# Tuning a minibinder against a TIGR04255 family protein

The target is a TIGR04255 family protein from Cytophagales, possibly just one domain of it. The site combines strands, loops and helices, with hydrophobic patches among polar and charged residues.

Target sequence: MQALPFSPSSVRPYTSRTYQVQTDTSTRVRDRTVSNSITTTLRQTHYGRTKHGTAAVFVELLDFQQTDQSPLAVLLKDLNPVNNQLLFEVSAYGDLLAIRNLEEVQEQWRGLRPHIVAKYGRTAEGRAFIEGFEQRLSSDSLLSSFLHKGAYGILFPGVFNPTGPAGAIRWGSSERLMSGFFGSIDLPLKMHTSLTPDSGEPGPSQLHVTGEINDSRFDASGFQALVKQAMDMINFQVVHHLDCREQYDLDNAGWLTAGQQELTFTVDNFYHQYTRHKLKLV

Starting minibinder, 91 residues: MRKYILRILKKVLNSPESVKFSIKVGGKDIRVKYLIYQELPFGFIRLFFELENEETGKKKTVVIDVPKGNKKSAEILLEALMKAIEEFLEE

The predicted pose of the binder on its target:
């Protein structure tokens, strides 16, 4: 007899878990590779169901370390105090729906702003980065900075289907939008989720997820044009490959105890993007 | 020339269209070709360009980070490109 897969609605209110997420990224474009390795420690506290049938989930950023020391990476790390306490509204499937404490986030920025301006505001470039950040904070678009990105993507992957009895293999479909994956071209995915039951044995549940490009929403012609022009190729079809696999381990109380996301997108001789998130209970 | 290049760079920041142009720096013709960009946290973007010295055929891929949607993003991108071109010519 197995518990249902992780669901925000099944977790006991006012309980918490602390996670460490290791994120490795590598992007190759032509002859240039850019990489980063990030270790993030996050505490997740469930506040129970909202009046809309979703869950209120509080996420605290407790620690952040990265290997990228570029000026932008250093700036982004300096901005972390603005988003180190986020109250999310989360769907029954574990997807981020909204940020419920935006006013507190904006207040944290007002407190941090003098320091950031003093450090980065001496140049037109630094002021432009500060203005760009402020524009993101003041709009409904702030959620897009967390949705399916970084450590928040593996905490809230939107694939936890609460249907079906324990011990059965259940096939579920969901959609995921990787916004801005190729700049103005998004990468829309169709996710297929299955539960791996222990045949008649009690124990933790394991979710397996695969992703494929959602052809009905993908701007394939725009992508073909982009790559063909970048490669100076006129007469052949661009061949791309996506490998998108995920795994989530759940305990009997419905909490995530381990997880992994791995996404590889390749265009032969032009582009290779790799992202891996590994999550463990601390 | 600056105004024309800025208009091109604004297109790169707002469109999937591939864009290329040539610019003379230090008496050398340098071809600049946009390749692709990635979105970074909080709406910042990372752009990849290929530089080619048209006289020698030497090429290099360069990376430039800018804020998206800022009126000055194209000017910042141009200044970073000019610096990258100058460094490329010194190699």
């Amino acid at each position: 007899m197995q518990a249902l897969p992780f669901s925000p609605s099944s977790v006991r209110p006012y309980t918490s878990r602390t996670y460490q997420v290791q994120t490795d990224t590598s992007t190759r474009v032509r002859d240039r590779t850019v990489s980063n390795s990030i270790t993030t420690t996050l505490r997740q506290t469930h506040y129970g169901r909202t009046k809309h049938g979703t869950a209120a989930v509080f996420v605290e950023l407790l620690d952040f370390q990265q290997t990228d020391q570029s000026p932008l990476a250093v700036l982004l790390k300096d901005l972390n105090p603005v988003n180190n306490q986020l109250l999310f509204e989360v769907s029954a499937y574990g997807d981020l729906l909204a940020i419920r404490n935006l006013e507190e986030v904006q207040e944290q920025w007002r407190g941090l702003r003098p320091h950031i301006v003093a450090k980065y505001g001496r140049t037109a470039e630094g002021r432009a980065f500060i203005e760009g950040f402020e524009q993101r904070l003041s709009s409904d678009s702030l959620l897009s900075s967390f949705l399916h990105k970084g450590a928040y993507g593996i905490l809230f992957p939107g694939v936890f289907n609460p249907t079906g009895p324990a011990g059965a293999i259940r096939w579920g479909s969901s959609e995921r939008l990787m916004s801005g994956f190729f700049g103005s071209i998004d990468l829309p995915l169709k996710m297929h989720t299955s539960l791996t039951p222990d045949s008649g044995e009690p124990g933790p549940s394991q979710l397996h997820v695969t992703g494929e490009i959602n052809d009905s929403r993908f701007d394939a012609s725009g992508f073909q044009a982009l790559v063909k022009q970048a490669m100076d190729m006129i007469n052949f079809q661009v061949v791309h490959h996506l490998d998108c696999r995920e795994q989530y381990d759940l305990d009997n109380a419905g909490w995530l105890t381990a997880g992994q996301q791995e996404l590889t997108f390749t265009v032969d001789n032009f582009y290779h993007q790799y992202t891996r998130h590994k999550l463990k209970l601390v | 020339m600056r105004k024309y290049i800025l208009r091109i760079l604004k297109k790169v920041l707002n469109s999937p269209e591939s864009v290329k142009f040539s610019i003379k720096v230090g008496g050398k013709d340098i071809r600049v070709k946009y390749l692709i960009y990635q979105e970074l946290p909080f709406g910042f973007i990372r752009l990849f360009f290929e530089l080619e010295n048209e006289e020698t055929g030497k090429k290099k891929t360069v990376v430039i980070d800018v804020p998206k949607g800022n009126k000055k993003s194209a000017e910042i991108l141009l200044e970073a490109l000019m610096k990258a071109i100058e460094e490329f010519l010194e190699e």

All structures and binding changes here come from computation, not lab measurement. Each candidate adds several substitutions to the running best, initially the starting design, so individual effects can only be inferred.

## The binder's central strands and nearby positions

Predicted affinity for the target following S18E/Y37R/F48L drops sharply. In the starting binder, Ser18 hydrogen-bonds to target Gln229, Tyr37 pairs backbones with target Gly183, and Phe48 covers target Thr27, Val29 and Val34. The candidate cannot be placed reliably on the target, so there are no new contacts to explain the drop.

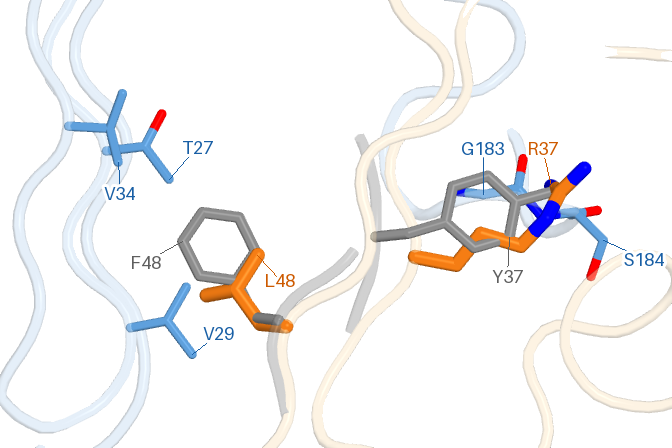
Y37R and F48L overlaid on the earlier pose near target Thr27, Val29, Val34 and Gly183, with old side chains gray, new ones orange and target residues blue. Dashes in these pictures mark polar contacts in a single prediction; the discussion ignores those that don't recur across predictions.

Modelled binding after P16I/L35V/I76K deteriorates greatly. Binder Leu35 spans target Val29, Ala230 and Phe270, whereas the shorter valine reaches only Phe270. Binder position 16 also loses target Ile185. A salt bridge from the new lysine to target Glu125 apparently cannot make up for the lost packing.

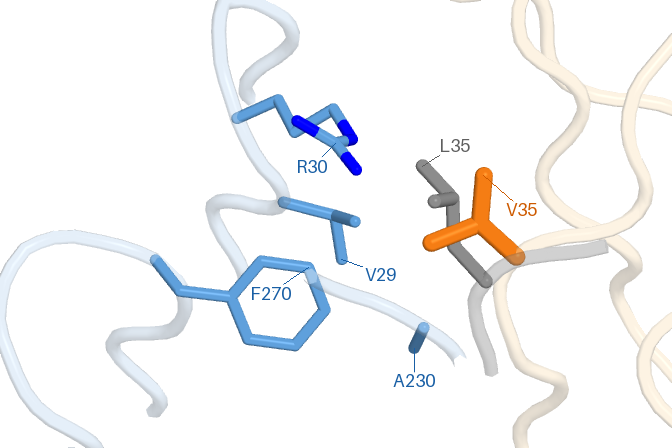
L35V beside target Val29, Ala230 and Phe270.

The expectation is that Y34F/I36V/T61A leaves binding about unchanged. Binder Val36 keeps target Val29, Phe182 and Tyr271 while giving up Leu226 and Phe270, and binder Ala61 hydrogen-bonds to target Asp31 through its backbone. Binder position 34 loses target Leu226 too, so some packing here seems dispensable.

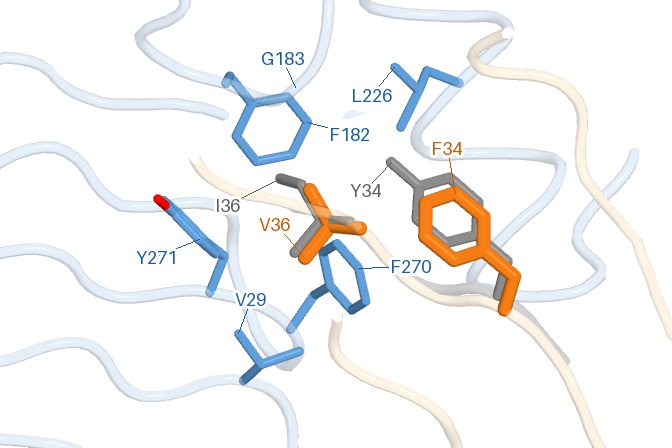
I36V and Y34F among target Val29, Phe182, Leu226 and Tyr271.

Computed affinity following Q38N/G43S/N70A is roughly maintained. Shortening binder Gln38 trades hydrogen bonds to target Thr27 and Gln273 for one to Tyr271. The new serine bonds to target Arg136, and the alanine replaces a hydrogen bond to target Ala128 with packing. These exchanges may simply balance.

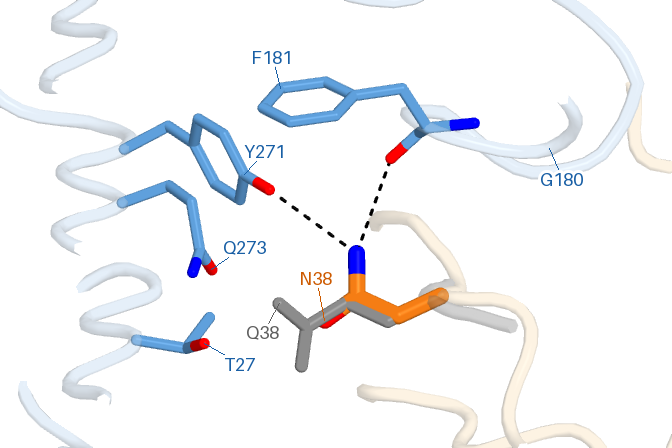
Q38N with target Thr27, Tyr271 and Gln273.

Binding after K33R/F48M/V66K is predicted to be far poorer. The arginine loses binder Lys33's salt bridge to target Asp232, and the methionine retains only target Val29 from the patch under binder Phe48. A flat ring plausibly covers that strand surface better than a flexible chain. Binder Lys66 pairs with target Glu125 without rescuing the candidate.

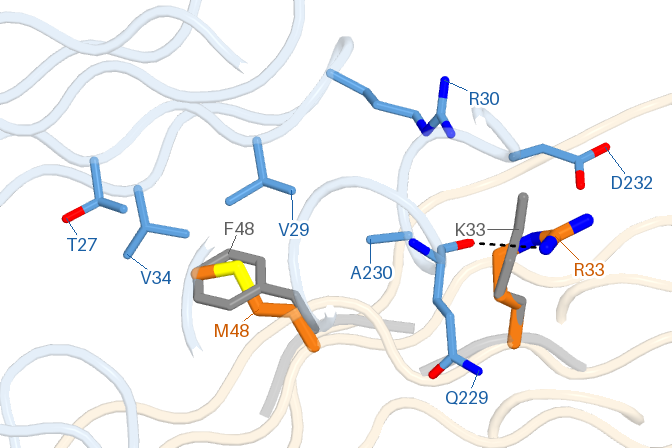
K33R and F48M near target Thr27, Val29, Val34 and Asp232.

The prediction is that I36T/Y37F/F44D weakens binding severely. Binder Phe44 sits among target Leu72, Leu76, Phe129 and Phe133, and aspartate keeps only Phe129. Putting a charge in such a greasy pocket is probably costly. Binder Thr36 also sheds most of its position's packing, while binder Phe37 preserves the backbone bond to target Gly183.

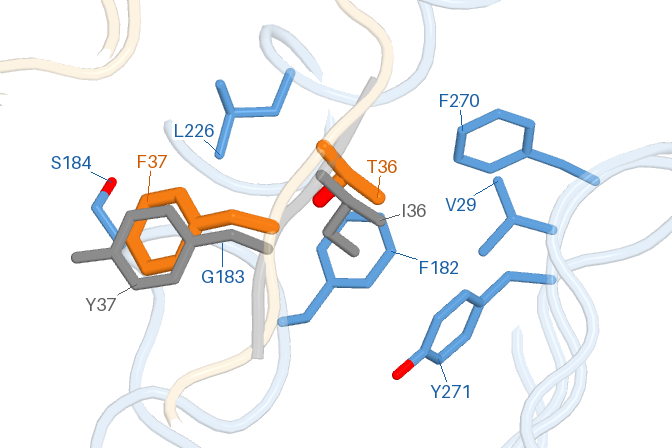
I36T and Y37F beside target Val29, Phe182, Gly183 and Ser184.

Predicted affinity following P16S/L35I/Y37D holds about level. Binder Ile35 reaches the same target residues as leucine, and binder Ser16 hydrogen-bonds to target Ser184. Binder Asp37 still pairs with target Gly183, suggesting that this position contributes more through its main chain than through a ring.

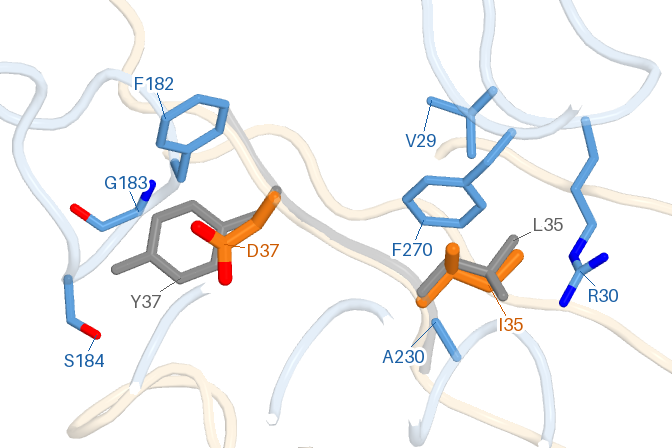
L35I and Y37D with target Val29, Gly183, Ala230 and Phe270.

## The side facing the target's helices

Modelled binding after F42Y/F48R/E50D deteriorates. Binder Tyr42 keeps most of the original ring's neighbours and adds a hydrogen bond to target Asn83, while binder Asp50 preserves the salt bridge to target Arg30. Binder Arg48 bonds to the target backbone but no longer packs against target Thr27 or Val34, again hinting that this patch suits phenylalanine.

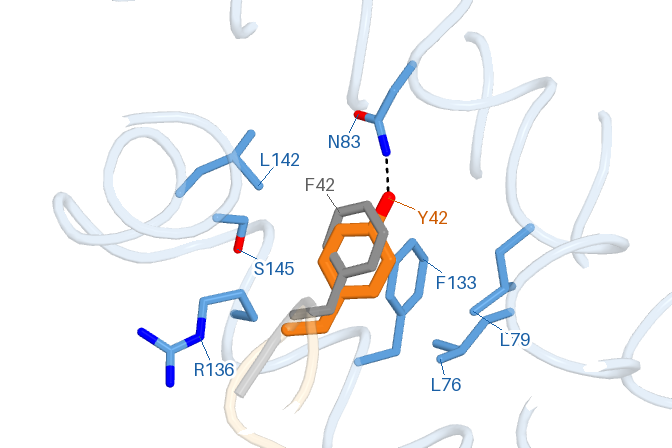
F42Y among target Leu76, Asn83, Phe133 and Arg136.

The expectation is that G43L/E50D/I76V weakens binding. Binder Leu43 gains contact with target Arg136, but binder Val76 no longer reaches target Ala128. Elsewhere, binder Lys72 comes close to the like-charged target Arg127. Either drawback could matter, as could the shorter binder Asp50, although its salt bridge survives.

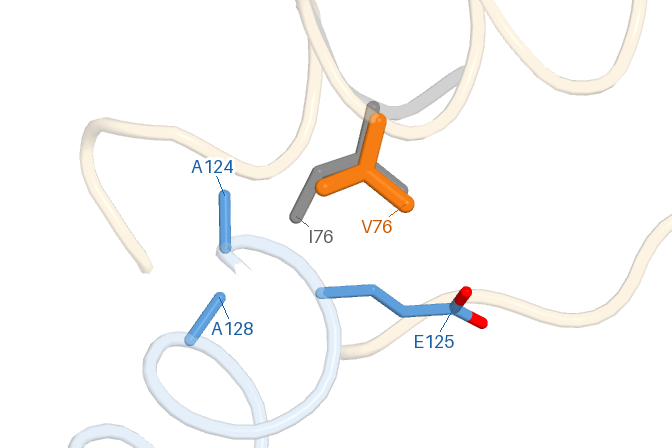
I76V beside target Ala124, Glu125 and Ala128.

Computed affinity following P16G/D65Y/N70H increases, making this candidate the running best. Binder His70 rests against target Ala128 and hydrogen-bonds to target Glu131, where asparagine bonds only to the Ala128 backbone. A ring that both packs and bonds may suit this helix surface. Binder Tyr65 keeps target Leu72, and with glycine next door, binder Ser15 gains a backbone bond to target Ser184.

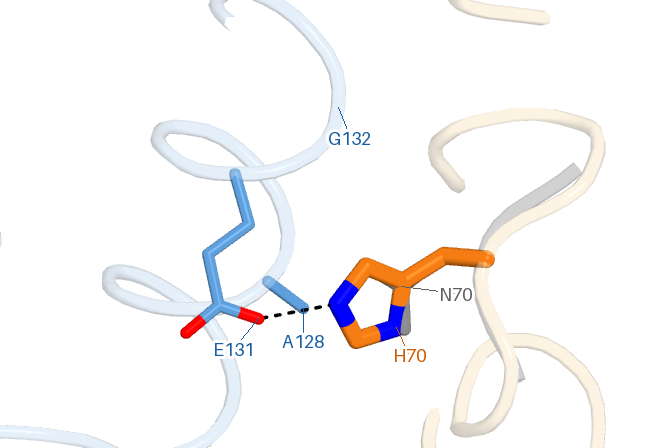
N70H with target Ala128, Glu131 and Gly132.

## The sheet around target Val29 and the flanking loops

Predicted binding after K33R/I36T/L51V remains comparable to the running best. Binder Arg33 keeps the salt bridge to target Asp232 this time, binder Thr36 holds target Val29 and Phe182, and binder position 51 has no lasting target contact. This suggests that the earlier losses with K33R and I36T owe more to their companions, such as F48M and F44D, though the background differs.

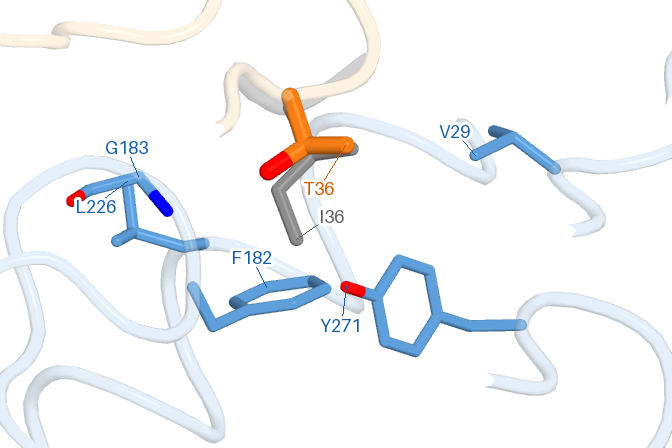
I36T near target Val29, Phe182, Leu226 and Tyr271.

The prediction is that I36P/E39D/I76L weakens binding. Binder Pro36 still touches aromatic residues but loses target Val29 and Leu226, and proline generally fits strands poorly. The shorter binder Asp39 only grazes target Gly180, while binder Leu76 keeps target Glu125. The two strand substitutions look the likelier causes.

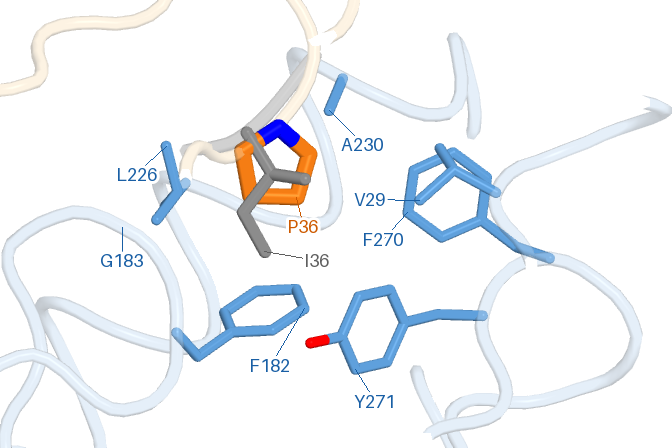
I36P among target Val29, Phe182, Phe270 and Tyr271.

Modelled affinity following Y34T/L35Q/E39D decreases. Binder Gln35 loses target Ala230 and puts a polar side chain against target Val29 and Phe270, probably a poor match. Binder Asp39 again falls short of packing against target Gly180, and binder position 34 makes little contact before or after.

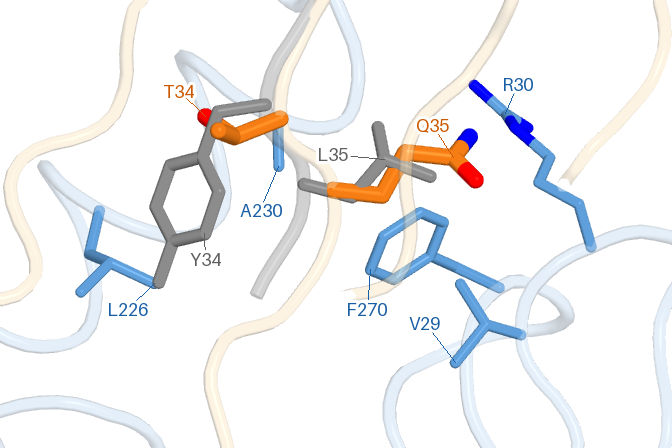
L35Q and Y34T beside target Val29, Leu226, Ala230 and Phe270.

Computed binding after L35R/R46N/T61I deteriorates sharply. Binder Arg35 loses target Val29 and brings positive charge near target Arg30, a plausible double penalty. Binder Asn46 has no stable partner, though the arginine it replaces hardly engages the target in the running best. Binder Ile61 stays against target Arg32 but gives up the hydrogen bonds to target Asp31.

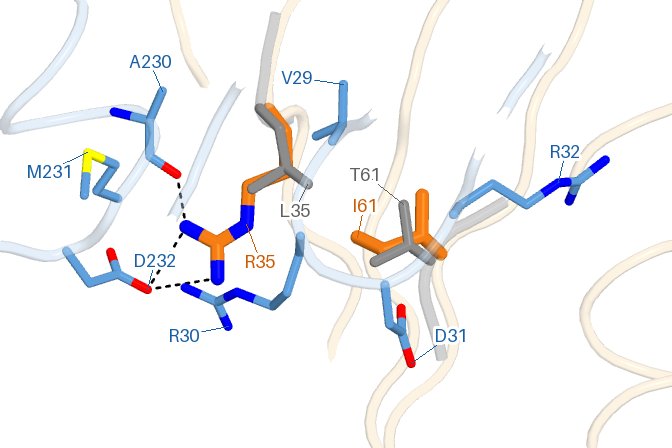
L35R and T61I near target Val29, Arg30, Asp31 and Arg32.

The expectation is that Q38N/F44Y/Y65D leaves binding much the same. Binder Tyr44 retains most of the pocket contacts and bonds to the backbone of target Phe129, while binder Asn38 again exchanges polar partners. Restoring binder Asp65 preserves contact with target Leu72, so tyrosine there may not be essential to the earlier gain.

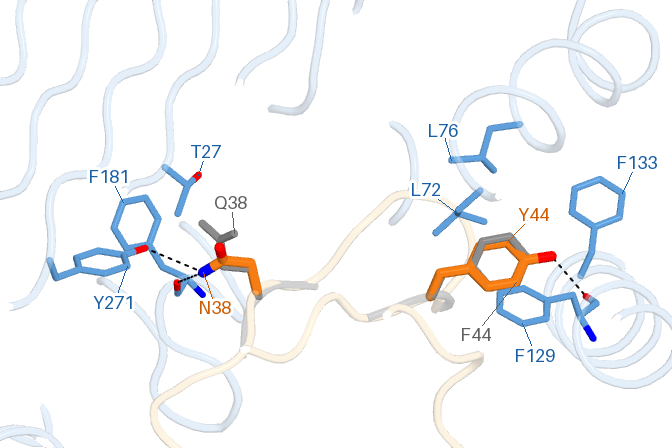
F44Y and Q38N with target Leu72, Leu76, Phe129, Phe181 and Tyr271.

Predicted affinity following Y37S/E39Q/T61V increases, and these substitutions are carried forward. Binder Ser37 keeps its backbone pairing with target Gly183, and binder Gln39 adds another with target Gly180, which may fasten the strand more firmly to that loop. Binder Val61 trades hydrogen bonds to target Asp31 for a backbone bond to target Arg32 and added packing against target Arg30.

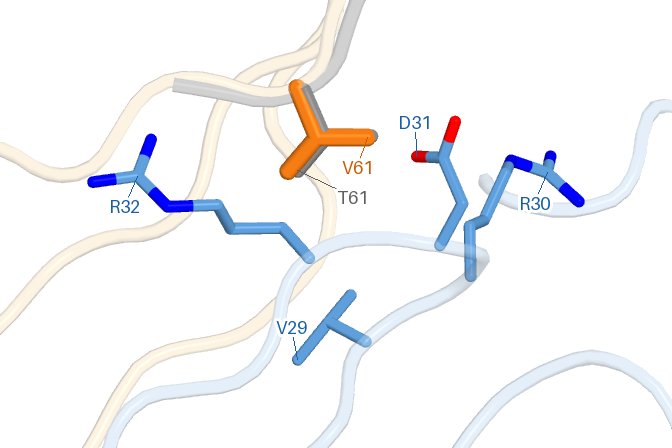
T61V beside target Arg30, Asp31 and Arg32.

## The interface as a whole

The best design overall combines P16G/D65Y/N70H with Y37S/E39Q/T61V. It is predicted to bind better than the start, with a confidently modelled interface.

Final sequence: MRKYILRILKKVLNSGESVKFSIKVGGKDIRVKYLISQQLPFGFIRLFFELENEETGKKKVVVIYVPKGHKKSAEILLEALMKAIEEFLEE

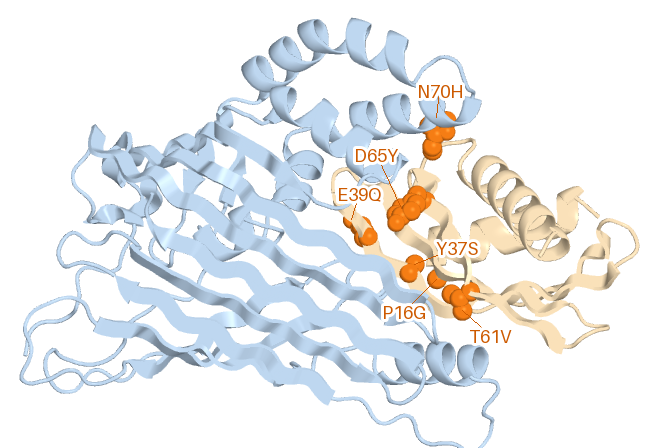
The final complex, with the target pale blue, the binder pale orange and side chains that differ from the start as orange spheres.

The predictions favor a hydrophobic sheet face on the binder: leucine or isoleucine at 35 against target Val29, Ala230 and Phe270, phenylalanine at 48 over the target's strands, and an aromatic ring at 44 among its helices. Binder Phe42 and Ile76 are best retained, while binder Ile36 tolerates valine and, in one background, threonine.

Around that core, they favor backbone pairing from binder Ser37 and Gln39 to target Gly183 and Gly180, and salt bridges from binder Lys33 and Glu50 to target Asp232 and Arg30. Binder Gly16, Val61 and His70 belong to favored combinations, though none is tested alone.

On the same grouped evidence, the binder changes to avoid are a short, polar or charged side chain at 35, proline at 36, aspartate at 39, 44 or 50, and loss of the ring at 48.